Student: The target is 4-oxalocrotonate tautomerase from Oceanospirillaceae: MPVVIFTLPEGMADADGCRQLTQLACEAFARVMDAPSERIRAYVTQTGPHAAWTGGGLNNAAFYQFFVLNDRSSEIVAELHKTFCALLEDVIQADKSQIRGVCQRVHPDDWGIAGLAASSVRKAELSSRNCR

The starting nanobody, numbered sequentially along its chain, is: QVQLQESGGGLVQAGGSLRLSCAASGTKFALIIGGWYRQAPGKEREFVATININGNTKYADSVKGRFTISRDNAKNTVYLQMNSLKPEDTAVYYCAVRVWLRTYRFTRADYWGQGTQVTVSS

The two are predicted to dock like this:
Amino acid sequence: MPVVIFTLPEGMADADGCRQLTQLACEAFARVMDAPSERIRAYVTQTGPHAAWTGGGLNNAAFYQFFVLNDRSSEIVAELHKTFCALLEDVIQADKSQIRGVCQRVHPDDWGIAGLAASSVRKAELSSRNCR
Amino acid sequence: QVQLQESGGGLVQAGGSLRLSCAASGTKFALIIGGWYRQAPGKEREFVATININGNTKYADSVKGRFTISRDNAKNTVYLQMNSLKPEDTAVYYCAVRVWLRTYRFTRADYWGQGTQVTVSS
Repeated sequence: MPVVIFTLPEGMADADGCRQLTQLACEAFARVMDAPSERIRAYVTQTGPHAAWTGGGLNNAAFYQFFVLNDRSSEIVAELHKTFCALLEDVIQADKSQIRGVCQRVHPDDWGIAGLAASSVRKAELSSRNCR
Repeated sequence: QVQLQESGGGLVQAGGSLRLSCAASGTKFALIIGGWYRQAPGKEREFVATININGNTKYADSVKGRFTISRDNAKNTVYLQMNSLKPEDTAVYYCAVRVWLRTYRFTRADYWGQGTQVTVSS
């Protein structure tokens, strides 16, 4: 269920950079979440060369969005922010000062798994986490 | 843990060449950034070159065009080819790596080699 999307200006990463970023992001996400790796999705999308602007300059800002179910602790979310920022900096040499990202917490009713809500598919697992 | 083994230093005449090697070993890590730094007697440690996992490089201005950093990902080894050496290049050269450890949490760590002496005689 966890998903991360990296939005990068064109030219910030080549095909190898995108592959390494998404592979390492999946591995790191799974470990931080203590989740099976097959549940993780990582994507790169790229903007065109004229479709991104920052206050510090053209086309040098990396952005990430990640989605988790809404019962994950703020400590886990803080670790994910650090992790994705560090991966962008280390793997594709993104300018750390320009990296921004958001965490979107999702209610289990609003997360689809093979056409069914996570509240249905993961019922026992989610009940166990909420009782703790 | 990660251990670094540096090699390739020594004495060379001005205009000569040396190749430094830095092999990283240990369990459960990804080598993301490799690099070389140097420290001459009485001076602070200074940046020489880095290479990241996808092959992108950075060089100090003083070595551009003379030094080439490279890596062998299968061997977790970083190399510094130093050509057209000058007496000013005399220093202890330190390998430095940034790794991501495959522990319970996937965590970033930096490791430094013990240093290898490079001496360029005039």

Tutor: All structures and binding effects discussed here are computed, not measured.

Student: What does N54A do in the binder's CDR2?

Tutor: The modelled interaction gets stronger, and this variant becomes the current lead. N54 lies against target G17 and hydrogen-bonds to the backbone of V91, whereas alanine only grazes that area. Binder N56 gains contact with target Q93, while binder I32 loses V91. A small side chain may let the loop settle better, though the contacts don't clearly explain the gain.

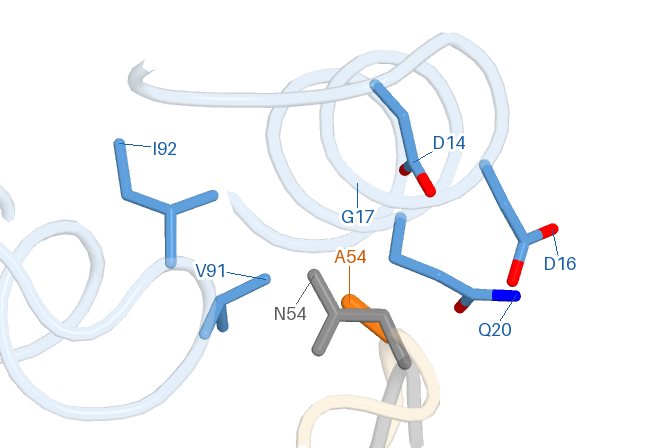
N54A near target D14, D16, G17, Q20, V91 and I92, with the old side chain gray, the new one orange and target residues blue. Dashes in these pictures mark polar contacts in a single prediction; the description keeps to bonds found in a majority of the models.

Student: With A54 in place, what about R108I in CDR3?

Tutor: It is a far poorer predicted binder, so R108 stays. The arginine rests against target A86 and D90 and forms salt bridges with E89 and D90. With isoleucine, the complex can't be reliably modelled, probably because those acidic residues lose a positive partner.

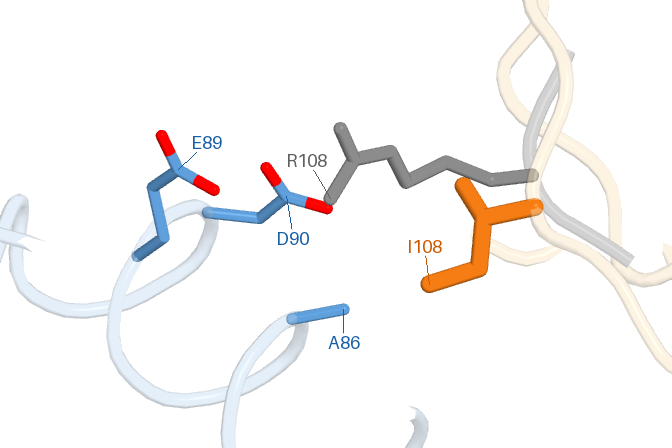
R108I with target A86, E89 and D90.

Student: Suppose I32V in CDR1 is combined with R102L in CDR3?

Tutor: The pair is predicted to be highly deleterious and is dropped. In the current lead, I32 touches target L24 and D90, and R102 forms a salt bridge with target E27. The variant has no dependable binding arrangement, and this result alone can't separate the two changes.

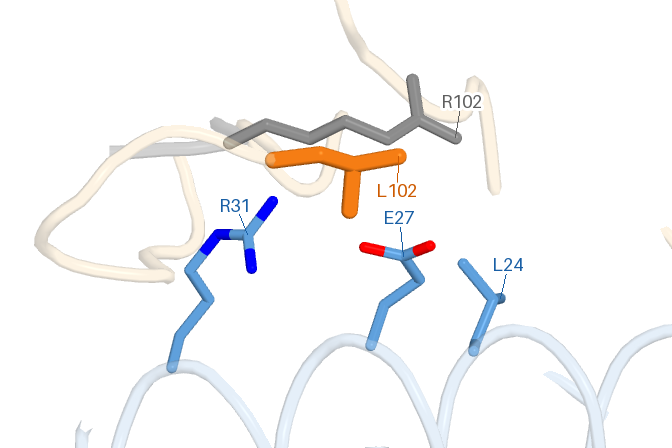
R102L with target L24, E27 and R31.

Student: And I32V by itself?

Tutor: That is predicted to be neutral, leaving the current lead unchanged. The shorter valine keeps target D90 but loses L24, and binder N56 slips off target Q93. This tolerance points to R102L as the likely problem in the pair.

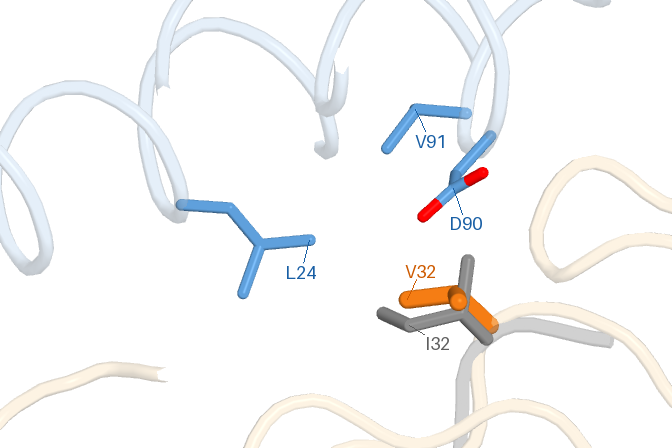
I32V with target L24, D90 and V91.

Student: How does I32M compare?

Tutor: The modelled interaction is about as strong as before, so I32 remains. Methionine reaches both target L24 and D90, as isoleucine does, although binder N56 again loses Q93. This position seems to accept several nonpolar shapes.

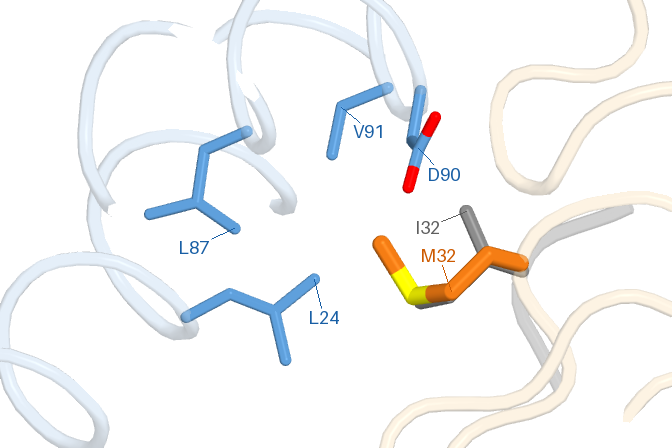
I32M with target L24, L87, D90 and V91.

Student: What happens with A30P, also in CDR1?

Tutor: Predicted binding gets much weaker, and the change is discarded. A30 only brushes target L24, yet proline leaves the binder without a credible placement. So slight a contact can't explain that; proline's ring may restrict the backbone and distort the loop.

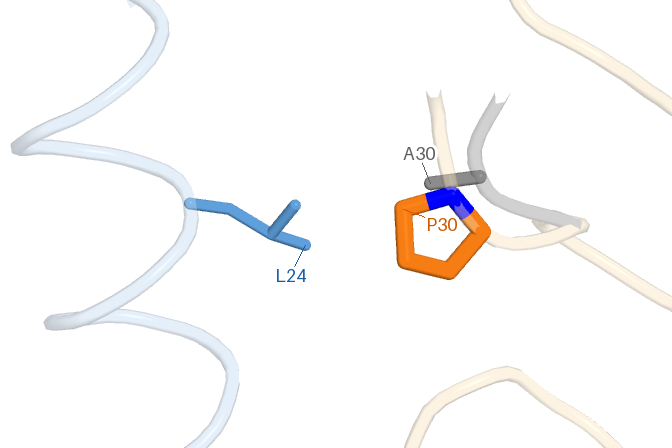
A30P with target L24.

Student: What about R102N?

Tutor: It makes a poorer predicted binder, so the arginine stays. Asparagine trades the salt bridge with target E27 for packing and a hydrogen bond with target R31. Binder F106 also loses E27, and binder N56 loses Q93. A neutral polar contact apparently doesn't replace the charge pair.

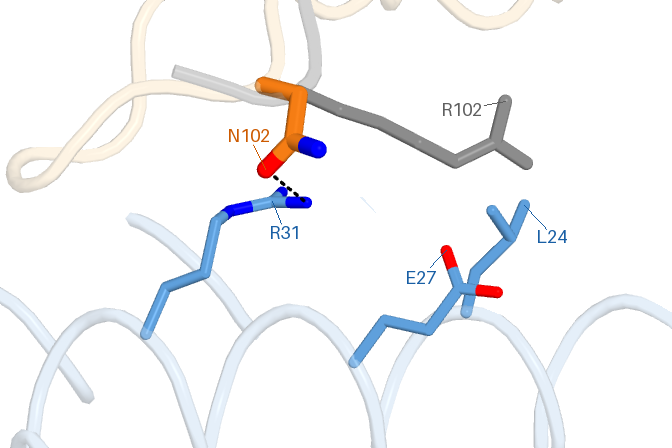
R102N with target L24, E27 and R31.

Student: And Y104L, further along CDR3?

Tutor: The prediction is essentially unchanged, and the current lead keeps Y104. Both tyrosine and leucine scarcely reach target R31, which suggests that this side chain contributes little to the interface.

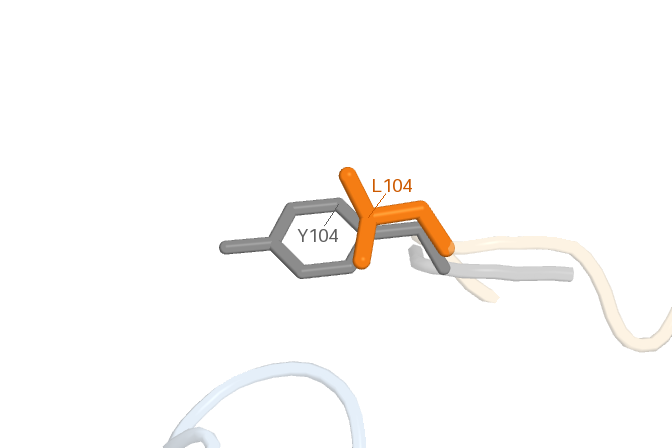
Y104L, with no target residue close enough to be drawn.

Student: What does W100L do in the same loop?

Tutor: The modelled interaction gets far weaker, so leucine is not adopted. W100 covers target T83, A86 and L87 and hydrogen-bonds to D90. No trustworthy complex emerges with leucine, which is hydrophobic but may lack the broad, flat face needed against this helix.

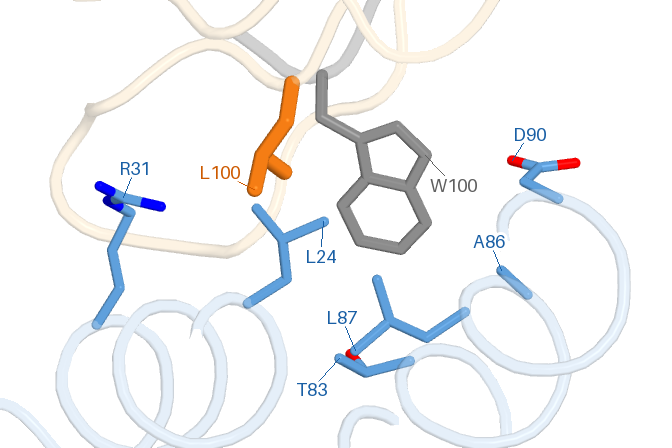
W100L with target L24, R31, T83, A86, L87 and D90.

Student: How about R98N, near the start of CDR3?

Tutor: This change is predicted to be strongly deleterious, and R98 is retained. Arginine forms a salt bridge with target D90, while the asparagine variant has no reliable fit. Being shorter and uncharged, asparagine presumably can't anchor the loop to that acid.

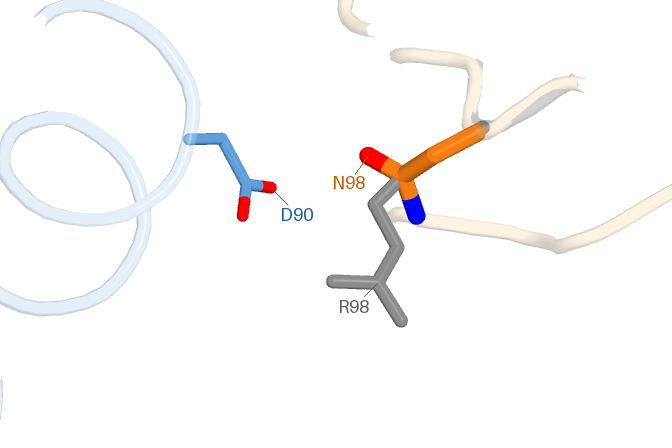
R98N with target D90, the variant laid onto the earlier design's pose.

Student: What if the change at position 100 is W100F?

Tutor: That gives a better predicted binder, which becomes the current lead. Phenylalanine keeps the packing against target A86 and L87, but gives up T83 and the hydrogen bond to D90. Taken with the leucine result, this suggests that an aromatic ring matters more than that bond. The contacts don't show why the smaller ring does better.

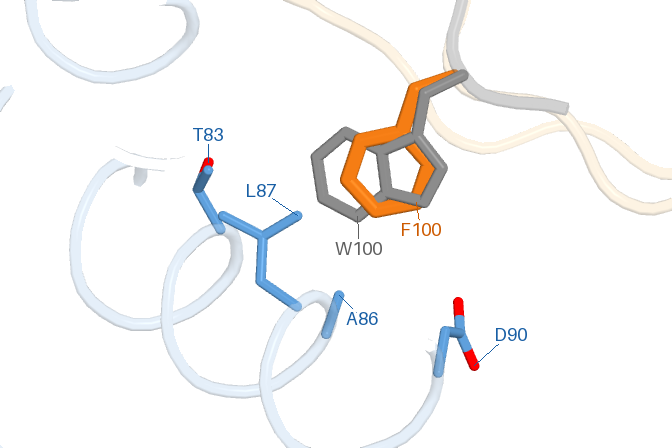
W100F with target T83, A86, L87 and D90.

Student: Building on F100, what about N56I in CDR2 with T103N in CDR3?

Tutor: Together they are predicted to be beneficial, and both are carried forward. I56 lies against target Q93 as the asparagine does, but offers a nonpolar surface. T103 has a backbone hydrogen bond with target R31, which N103 hardly touches. Better packing at 56 could outweigh that loss, but neither change is isolated.

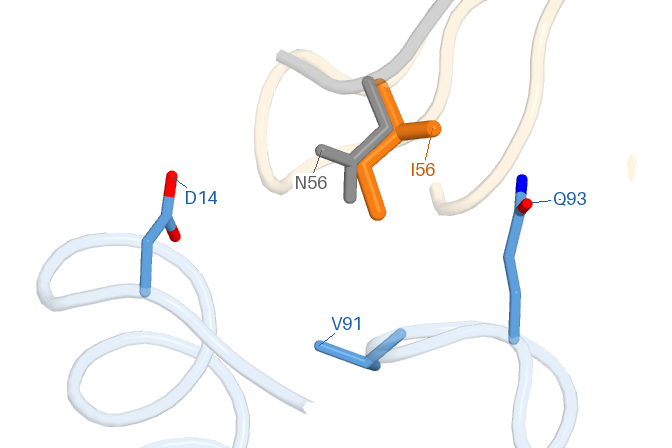
N56I with target D14, V91 and Q93.

Student: What comes of A30V together with K58N in CDR2?

Tutor: The modelled interaction strengthens, and both join the current lead. Valine turns alanine's glancing contact with target L24 into real packing, a natural match between hydrophobic side chains. Position 58 only skims target Q93 with either residue. Valine is a plausible source of the gain, though removing the lysine's charge could also contribute.

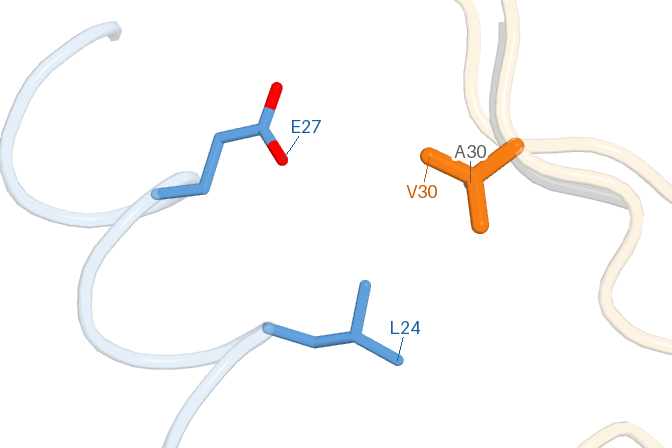
A30V with target L24 and E27.

Student: How does R102S fare on that background?

Tutor: It is a much poorer predicted binder and is set aside. Here R102 lies along target E27 and R31, with a salt bridge to E27 and a backbone hydrogen bond with R31, despite the nearby like charge. Serine manages only a hydrogen bond to E27, and added packing of binder R105 against target E79 doesn't compensate. Both length and charge appear to matter.

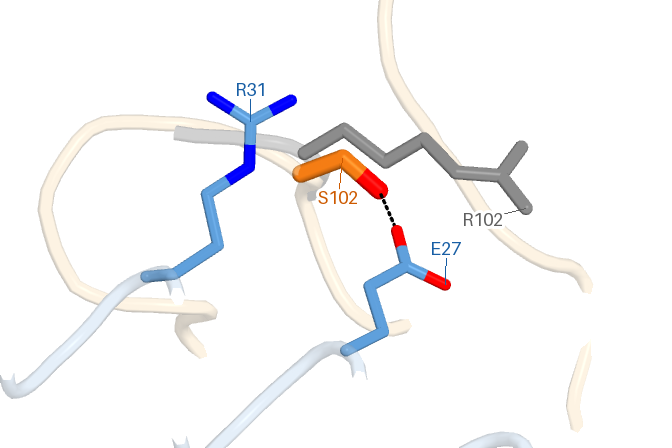
R102S with target E27 and R31.

Student: What about V30H with I32R?

Tutor: Predicted binding weakens sharply, so neither is kept. In the current lead, V30 rests against target L24 and I32 against D90; the variant can't be placed with confidence. Arginine might seem suited to D90, but binder R98 and R108 already pair with it, so more positive charge could crowd the site. Histidine may share the blame.

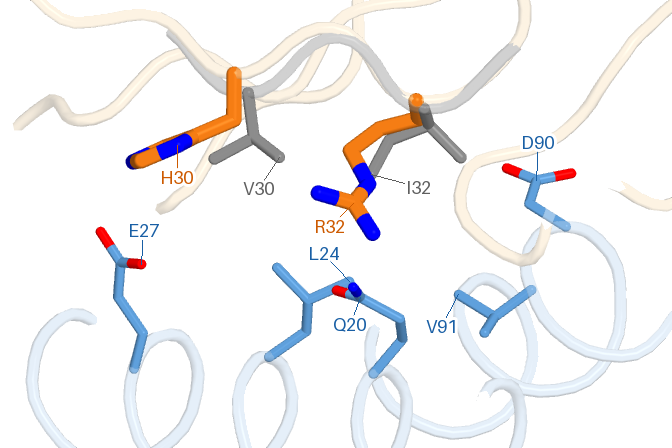
V30H and I32R with target Q20, L24, E27, D90 and V91, the variant laid onto the earlier design's pose.

Student: And V30H with R102Y?

Tutor: This combination is predicted to be deleterious, and the current lead stands. H30 keeps target L24 and adds packing and a hydrogen bond with E27. Y102 lies against target R31 but loses arginine's salt bridge to E27, while binder R105 gains packing against target E79. The lost bridge is a likely cause, consistent with the other replacements at 102. Since H30 can sit in the interface here, I32R looks more suspect in the previous pair, though neither is tested alone.

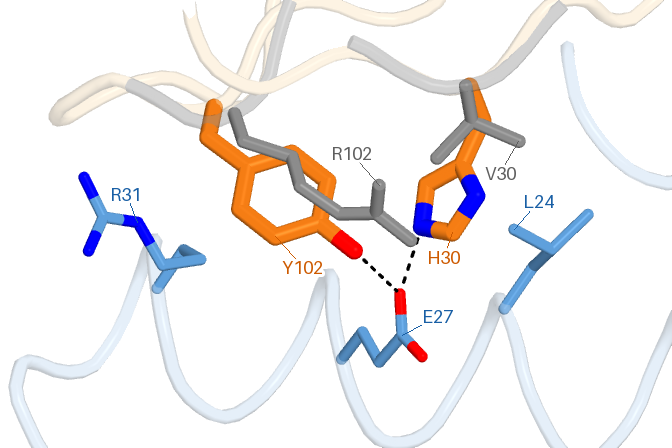
R102Y and V30H with target L24, E27 and R31.

Student: Which design is best overall?

Tutor: The one carrying A30V, N54A, N56I, K58N, W100F and T103N is a far better predicted binder than the start, with a confidently modelled interface. Its sequence is: QVQLQESGGGLVQAGGSLRLSCAASGTKFVLIIGGWYRQAPGKEREFVATINIAGITNYADSVKGRFTISRDNAKNTVYLQMNSLKPEDTAVYYCAVRVFLRNYRFTRADYWGQGTQVTVSS

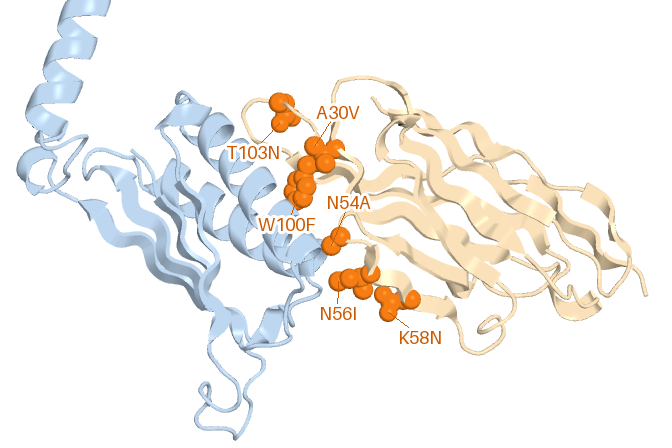
The whole final complex, with the target pale blue, the binder pale orange and side chains that differ from the start as orange spheres.

Student: So what does this target want from a binder?

Tutor: The predictions favor arginines facing the acidic residues on its helices: binder R98 with target D90, R108 with E89 and D90, and R102 with E27. Binder R105 also pairs with target E79, though its importance is untested.

They also favor an aromatic ring at binder position 100 against target A86 and L87, preferably phenylalanine. Other packing comes from binder F106 against target E27, A28 and R31, and from binder I53 against target Q20, L24 and V91, with binder N52 hydrogen-bonding to the target backbone alongside.

Around this core, alanine is preferred to asparagine at binder position 54, and 32 accepts isoleucine, valine or methionine. Binder V30 against target L24 and binder I56 against target I92 and Q93 look useful, although each arrives with a second change. The predictions argue against replacing arginine at 98, 102 or 108, against leucine at 100 or proline at 30, and, less certainly, against arginine at 32.